Designing a minibinder for an ECF sigma factor

The target is an RNA polymerase sigma-70 factor (ECF subfamily) from Streptosporangiales.

Target sequence: MNDQTGFTGLFEEYYEAVLRYAWRRVGAADASDVAAETFRIAWEKYDQFSRAQPLPWLYTTARHVILNYARSSKRRDSLVTALGEGLLRCAGEGDHAAAVAARHAALAALDDLGEDDRELVLLLAWEGLDLHQAAKVVGCSWAAARMRLHRARKRLRRLLADDDQAGATHRYLEGLT

Starting binder: MSESELIFYLFLQAAPLIAFIYMDDDDDDDDEENEIISEIYKRYVKKLEEAKNNPDKLARILEELLRELREVKRR

Structure prediction before any mutation:
């Protein structure tokens, strides 16, 4: 019956997921604003969507909200910047050499991807979408997403291996030639 | 949220990402390897939760995770 009952159910079921999605990408300060705008748009378009799989639609909308926010030069790759600054503050507080090395490798690997490829990896690893759902959010075909994911994993593994002593020495020498 | 809670959540976000990076795509030859990676990941998430308020221990746990995952891939 009431049109508001279905939307209230959508909000109650998915608000926390959208909030976590936003928090992971823009940090605590802006996450609530992203989530609020996402559900405002969902309210405006509620009668227009298939409700069988609302999460991919909500994440697509939240991603567009985030991308529209990102117009300042200091917001390039805000997710990576926020994680890096938080972990650097921790590293300056004691004997955290191993944490700095591991954190640096993970952040550097993410920073090396293009924005679409990074989002594809994050949607699968953090939000737990399947590949068809993640492809919809990024706006590419399933086949393209599969190929992008394969190449992204290969690149990320290579970057993580280069921070290990054996791999780093070999890659350094190749870079010189 | 306290600084130590933020640090814990940052390490907790890094663990699933690293595990995902080392899993293979839908190749039949890699199903057993992905199960091994999943079991390693679950064990290390528990270790991270137990070390929630100890940044030095969180750091060691994440480095051990990376080392174990690299060894799975060496063949």
């Amino acid at each position: 019956m009431n049109d508001q009952t279905g939307f209230t159910g959508l909000f109650e079921e998915y608000y926390e997921a959208v909030l976590r999605y936003a928090w992971r990408r823009v940090g605590a300060a802006d996450a609530s604003d992203v989530a609020a705008e996402t559900f405002r748009i969902a309210w405006e378009k509620y009668d227009q969507f298939s409700r069988a799989q609302p999460l991919p639609w909500l994440y697509t909308t939240a991603r567009h909200v985030i991308l529209n926010y990102a117009r300042s030069s200091k917001r390039r790759d805000s997710l990576v910047t926020a994680l890096g600054e938080g972990l650097l503050r921790c590293a300056g507080e004691g004997d955290h050499a191993a944490a700095v090395a591991a954190r640096h490798a993970a952040l550097a690997a993410l920073d090396d991807l293009g924005e679409d490829d990074r989002e594809l990896v994050l949607l699968l690893a953090w939000e737990g979408l399947d590949l068809h759902q993640a492809a919809k959010v990024v706006g590419c075909s399933w086949a393209a997403a599969r190929m992008r994911l394969h190449r992204a994993r290969k690149r990320l593994r290579r970057l993580l291996a280069d921070d290990d002593q054996a791999g780093a020495t070999h890659r350094y020498l190749e870079g010189l030639t | 949220m306290s600084e130590s809670e933020l640090i814990f959540y940052l390490f907790l976000q890094a663990a699933p990402l690293i595990a995902f990076i080392y899993m293979d795509d839908d190749d039949d030859d890699d199903d057993e390897e992905n199960e091994i990676i999943s079991e390693i990941y679950k064990r290390y998430v528990k270790k991270l939760e137990e070390a929630k308020n100890n940044p030095d221990k969180l750091a060691r746990i994440l480095e051990e995770l990376l080392r174990e995952l690299r060894e799975v891939k060496r063949r």

None of these binders has been made or tested, so all structures and binding effects are predictions.

Trial 1. The binder receives I7L and Q13T in helix 1 and D56E in helix 3. I7 rests on target C90, Q13 touches target W23 and hydrogen-bonds to R24 and W126, and D56 bonds to target H96. Given these mutations, binding is expected to diminish. L7 adds target G86, but T13 keeps only W126, E56 scarcely reaches H96, and binder D24 loses its salt bridge to target R157. The lost contacts may outweigh the new one.

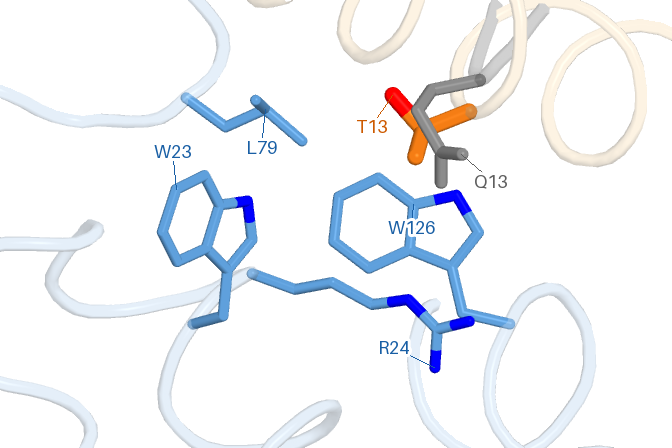
Q13T near target W23, R24 and W126, with the old side chain gray, the new one orange and target residues blue. Dashes in these pictures mark polar contacts in a single prediction; only those that persist from model to model count as bonds in the text.

Trial 2. Q13V replaces the same glutamine, and D24A removes the loop's acidic partner for target R157. Compared with the starting design, predicted binding is worse. V13 retains only target W126, A24 grazes target R153, and binder M23 loses its backbone bond to R153. Valine, like threonine, seems too short to span glutamine's contacts.

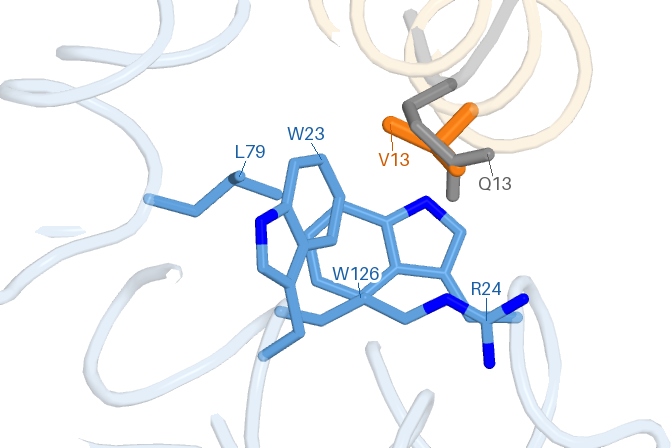
Q13V beside target W23, R24 and W126.

Trial 3. L17F enlarges a helix 1 residue lying on target L110, M23S changes a loop residue whose backbone bonds to target R153 and R157, and D56S alters the partner of target H96. Together they greatly weaken modelled binding. F17 adds target V121 and L156, S23 keeps both bonds, and S56 leaves H96. The ring may crowd its site despite touching more, though its effect is not isolated.

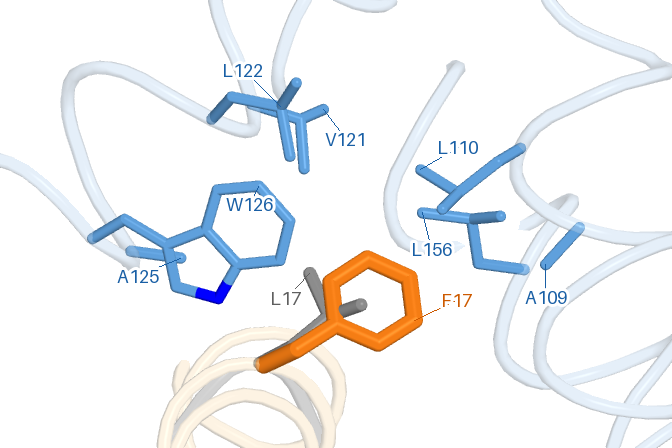
L17F among target L110, V121 and L156.

Trial 4. F11Y adds a hydroxyl to a helix 1 ring against target L87. In helix 3, A59Y and K73W replace residues near target A99 and R157, respectively. Bearing these mutations, the binder is predicted to bind far less strongly. It cannot be placed reliably, so no contacts explain the result, although excess bulk is plausible.

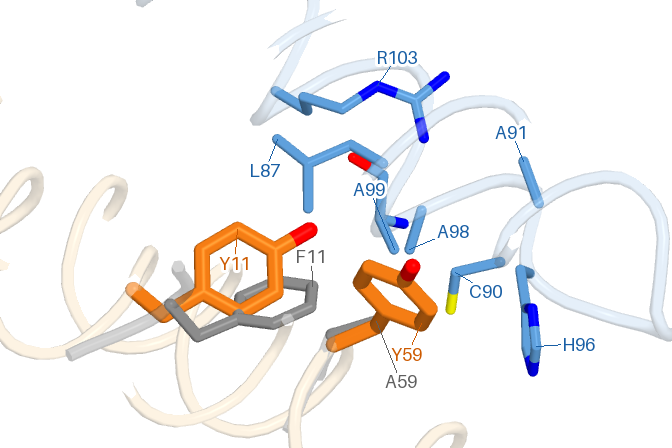
A59Y and F11Y laid onto the earlier pose, near target L87, A99 and R103.

Trial 5. Q13K and D56A replace the hydrogen-bond partners of target R24 and H96, while E63K reverses a helix 3 charge with no lasting contact. The combination reduces predicted affinity. K13 holds target W126 but sits near the positive R24, A56 leaves H96, and K63 meets target A99. Binder D24 and R70 also lose their bonds to target R157 and L160, so the cost may be shared.

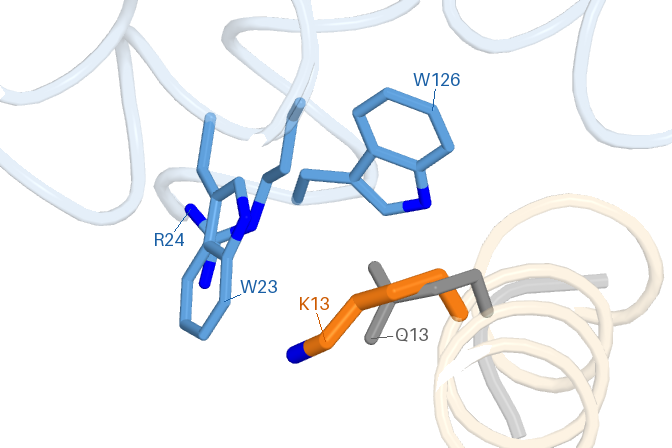
Q13K with target W23, R24 and W126.

Trial 6. P16Q replaces a helix 1 proline that skims target A125 and W126, and R74V replaces a helix 3 arginine just reaching target D164. Modelled engagement improves, making this the running best. Q16 settles against W126, while V74 has no persistent contact. Binder Y9 gains a bond to target R24 and binder L10 reaches target R103, although the binder's D24 salt bridge goes. Removing proline may let the helix sit better.

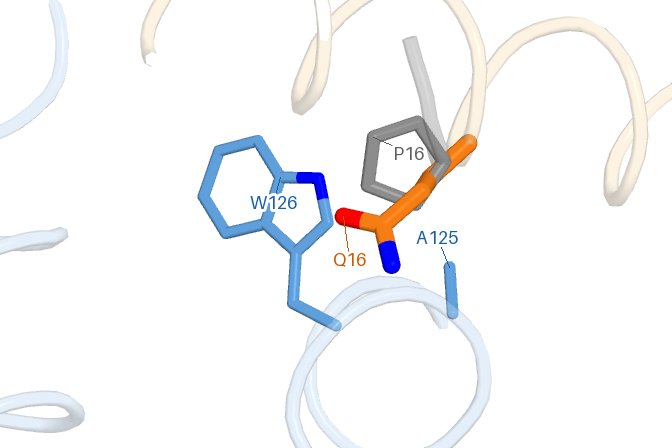
P16Q next to target A125 and W126.

Trial 7. D24Y changes a loop residue now only brushing target R153 and R157. R70W replaces a helix 3 arginine that bonds to the backbone of target L160 and touches A161. With this pair, weaker binding is expected. Y24 remains peripheral, and W70 keeps A161 without the hydrogen bond. Binder M23 also loses its bond to R153, so the rings apparently cost polar contacts and return little.

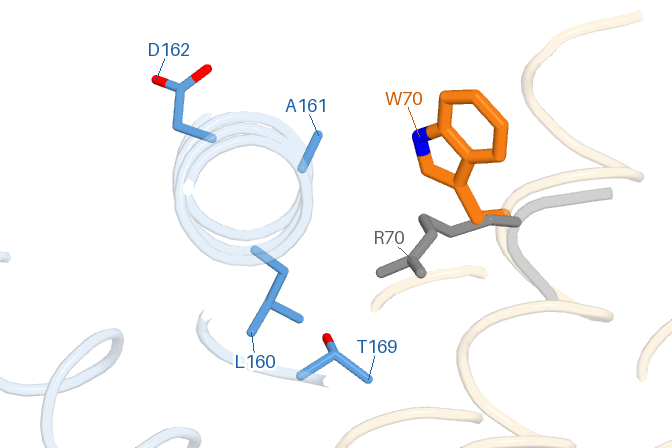
R70W near target L160 and A161.

Trial 8. Y22S removes a helix 1 ring lying against target R157, D25E lengthens the loop residue bonded to target H150, and K73R keeps a positive charge near R157. Against the running best, computed binding is worse. S22 hardly reaches R157, R73 disengages, and E25 trades H150 for a salt bridge to target R153. That bridge seemingly fails to repay the losses.

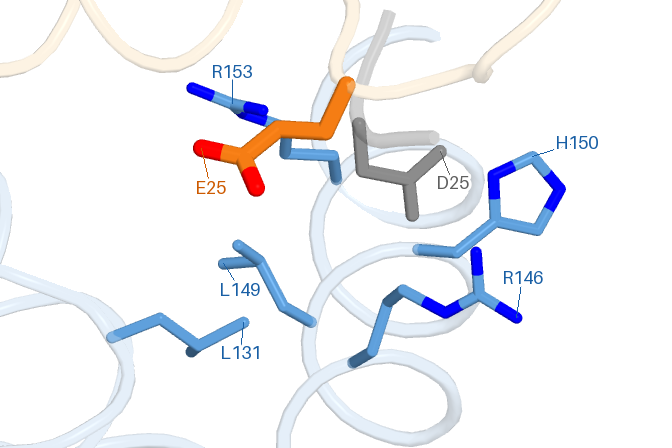
D25E beside target H150 and R153.

Trial 9. Y9T, L10D and I21E all fall in helix 1. Y9 contacts target W23 and R24, L10 touches target W23, L87 and R103, and I21 lies against target L156, R157 and L160. The mutations sharply weaken predicted binding. No dependable pose emerges, perhaps because burying carboxylates against largely nonpolar patches is costly.

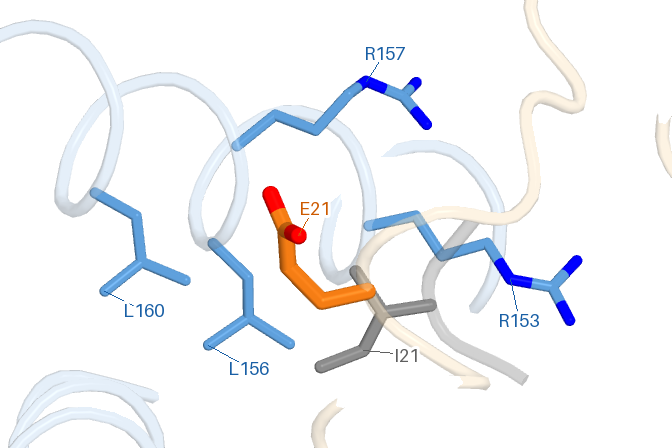
I21E among target L156, R157 and L160.

Trial 10. Q13R, Y22K and R70Y replace residues contacting target W126, R157 and L160 with A161, respectively. Carrying them, the binder is expected to bind much less strongly. Its pose shifts: R13 meets the like-charged target R24, K22 nearly leaves R157, and Y70 moves to target A102 and A105, bonding to D163 and T169. Binder Y9 loses its bond to R24 and binder Q16 leaves W126, suggesting that the shift unseats helix 1.

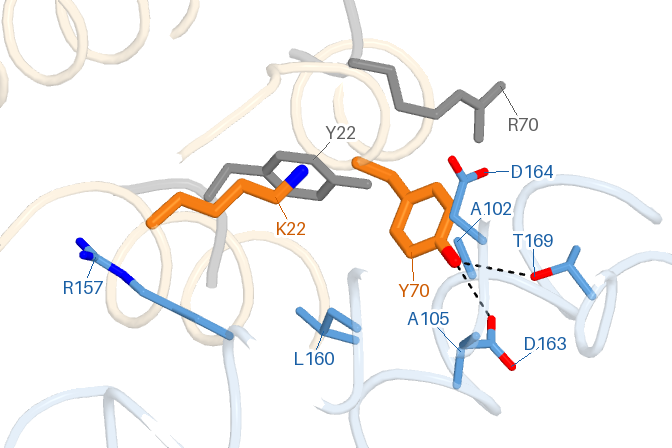
R70Y and Y22K, with the old binder laid onto the new pose, near target A102, R157 and D163.

Trial 11. Q13K changes the residue against target W126, A14I enlarges a helix 1 residue just short of target R103, and M23K alters the loop position bonded to target R153 and R157. The set enhances predicted affinity and becomes the running best. I14 rests on target R103 and L107, K13 touches target R24 and W126, and K23 preserves the backbone bonds. Since Q13K also appears in an unfavorable set, space filled by I14 is a tempting but unproven explanation.

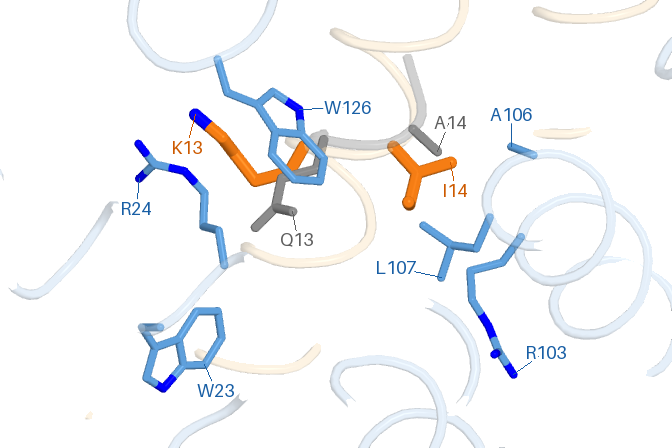
Q13K and A14I with target R24, R103, L107 and W126.

Trial 12. L17M changes the leucine on target L110 and W126. F20W enlarges the helix 1 ring nestled among target V121, L124, A125, L149 and R153. Predicted engagement falls far below the running best. M17 adds target A106 and W20 keeps the same neighbors, while binder Y9 leaves target W23. These contacts do not explain so large a drop.

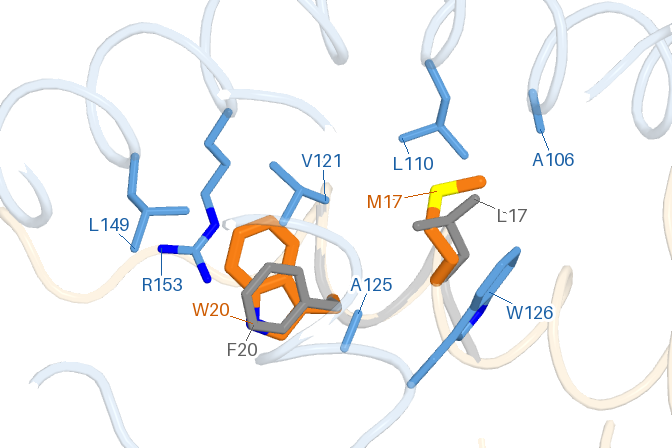
F20W and L17M among target L110, V121, L149 and R153.

Trial 13. L10F enlarges the residue on target W23, L83 and L87, F20K puts a charge in the phenylalanine's pocket, and A59G removes a methyl touching target A99. Given these, binding is expected to be greatly diminished. F10 keeps its partners and G59 makes only glancing contact. K20 loses target V121 and L149 and lies near the positive R153, probably a poor match in both shape and charge.

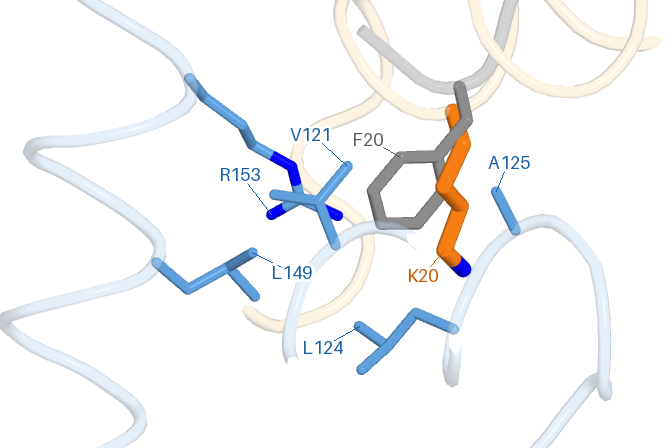
F20K near target V121, L149 and R153.

Trial 14. L17A trims the side chain on target L110 and W126, F20D makes the pocket residue acidic, and A59Q enlarges the neighbor of target A99. Set beside the running best, the variant is predicted to be far worse. Its placement is uncertain, but stripping away two neighboring hydrophobic anchors is a likely cause.

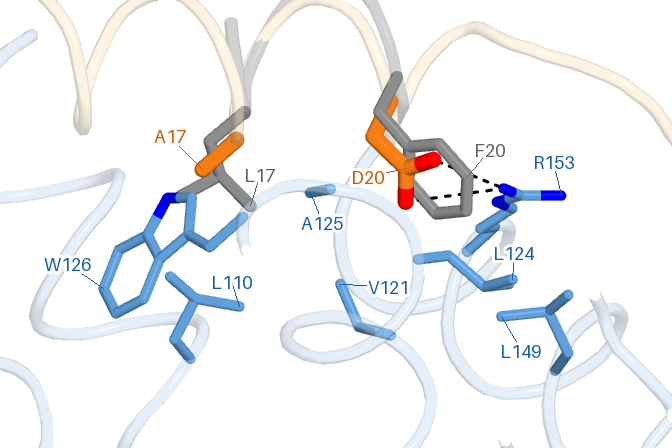
F20D and L17A with target L110, V121, W126 and L149.

Trial 15. L10Y replaces the leucine on target W23, L83 and L87, and K13R the lysine on target R24 and W126. L62K charges a helix 3 position against target A102 and R103. These mutations severely weaken computed binding, leaving no trustworthy pose. Burying a hydroxyl and a charge where leucines sat may be responsible.

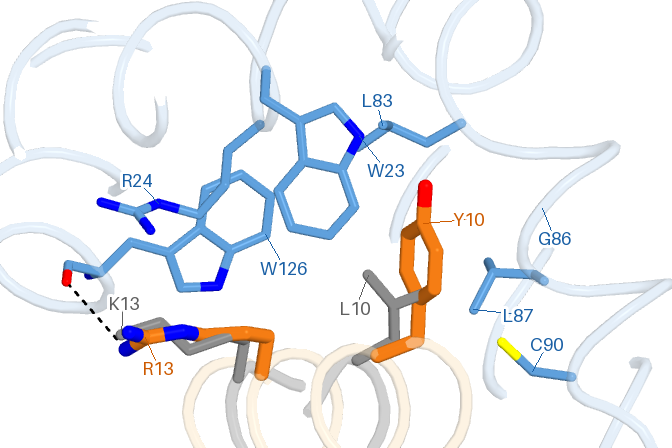
L10Y and K13R near target W23, R24, L87 and W126.

Trial 16. In helix 1, F8L changes a residue with no stable target contact, and I18L reshapes one touching target A106. With both, the binder is predicted to bind more strongly, and they are kept. L8 still makes no lasting contact, L18 only grazes target A106 and L160, and binder D25 loses a salt bridge to target R153. The contacts do not account for the gain.

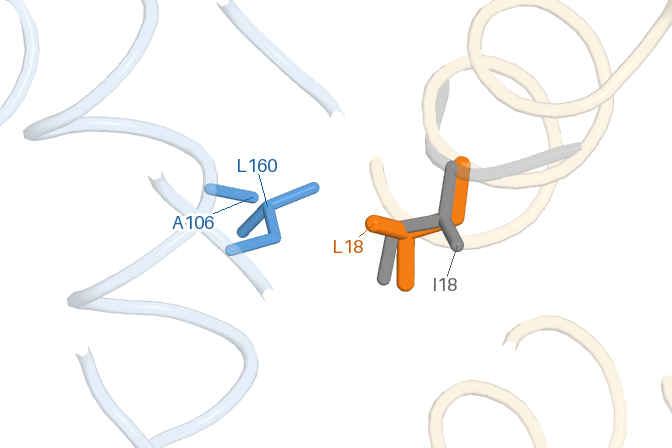
I18L beside target A106 and L160.

The overall best comes from trial 16. It carries F8L, Q13K, A14I, P16Q, I18L, M23K and R74V, and is predicted to bind far better than the starting design.

Final binder: MSESELILYLFLKIAQLLAFIYKDDDDDDDDEENEIISEIYKRYVKKLEEAKNNPDKLARILEELLRELREVKVR

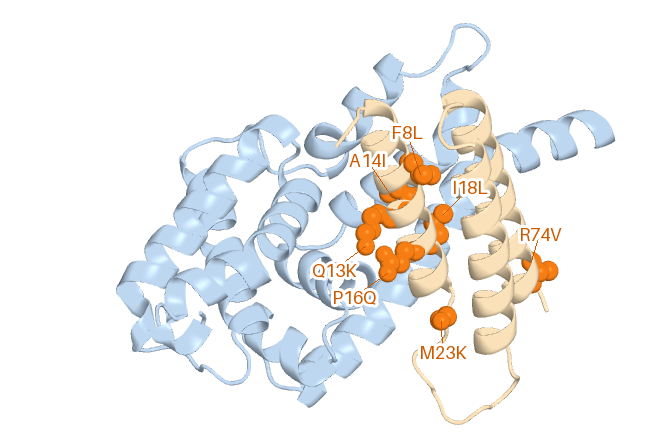
The final complex, with the target pale blue, the binder pale orange and side chains that differ from the start as orange spheres.

The predictions favor a hydrophobic face along binder helix 1: L10 and F11 on target L87 and R103, I14 on target L107, L17 on target L110, F20 among target V121, L124 and L149, and I21 on target L156 and L160. Medium aliphatic side chains appear to suit binder positions 10, 14, 17 and 21, and phenylalanine positions 11 and 20. Mutations always come in groups here, so each preference is an inference.

Around that face, the favored binder has glutamine rather than proline at 16, K13 against target W126, and backbone bonds from positions 20, 21 and 23 to target R153 and R157. Helix 3 supplies a small A59, a nonpolar L62, and R70, which pairs with target D164 and bonds to the backbone of target L160. The predictions argue against charges at binder positions 10, 20, 21 and 62, larger aromatic residues at 10, 17 and 20, and rings in place of R70.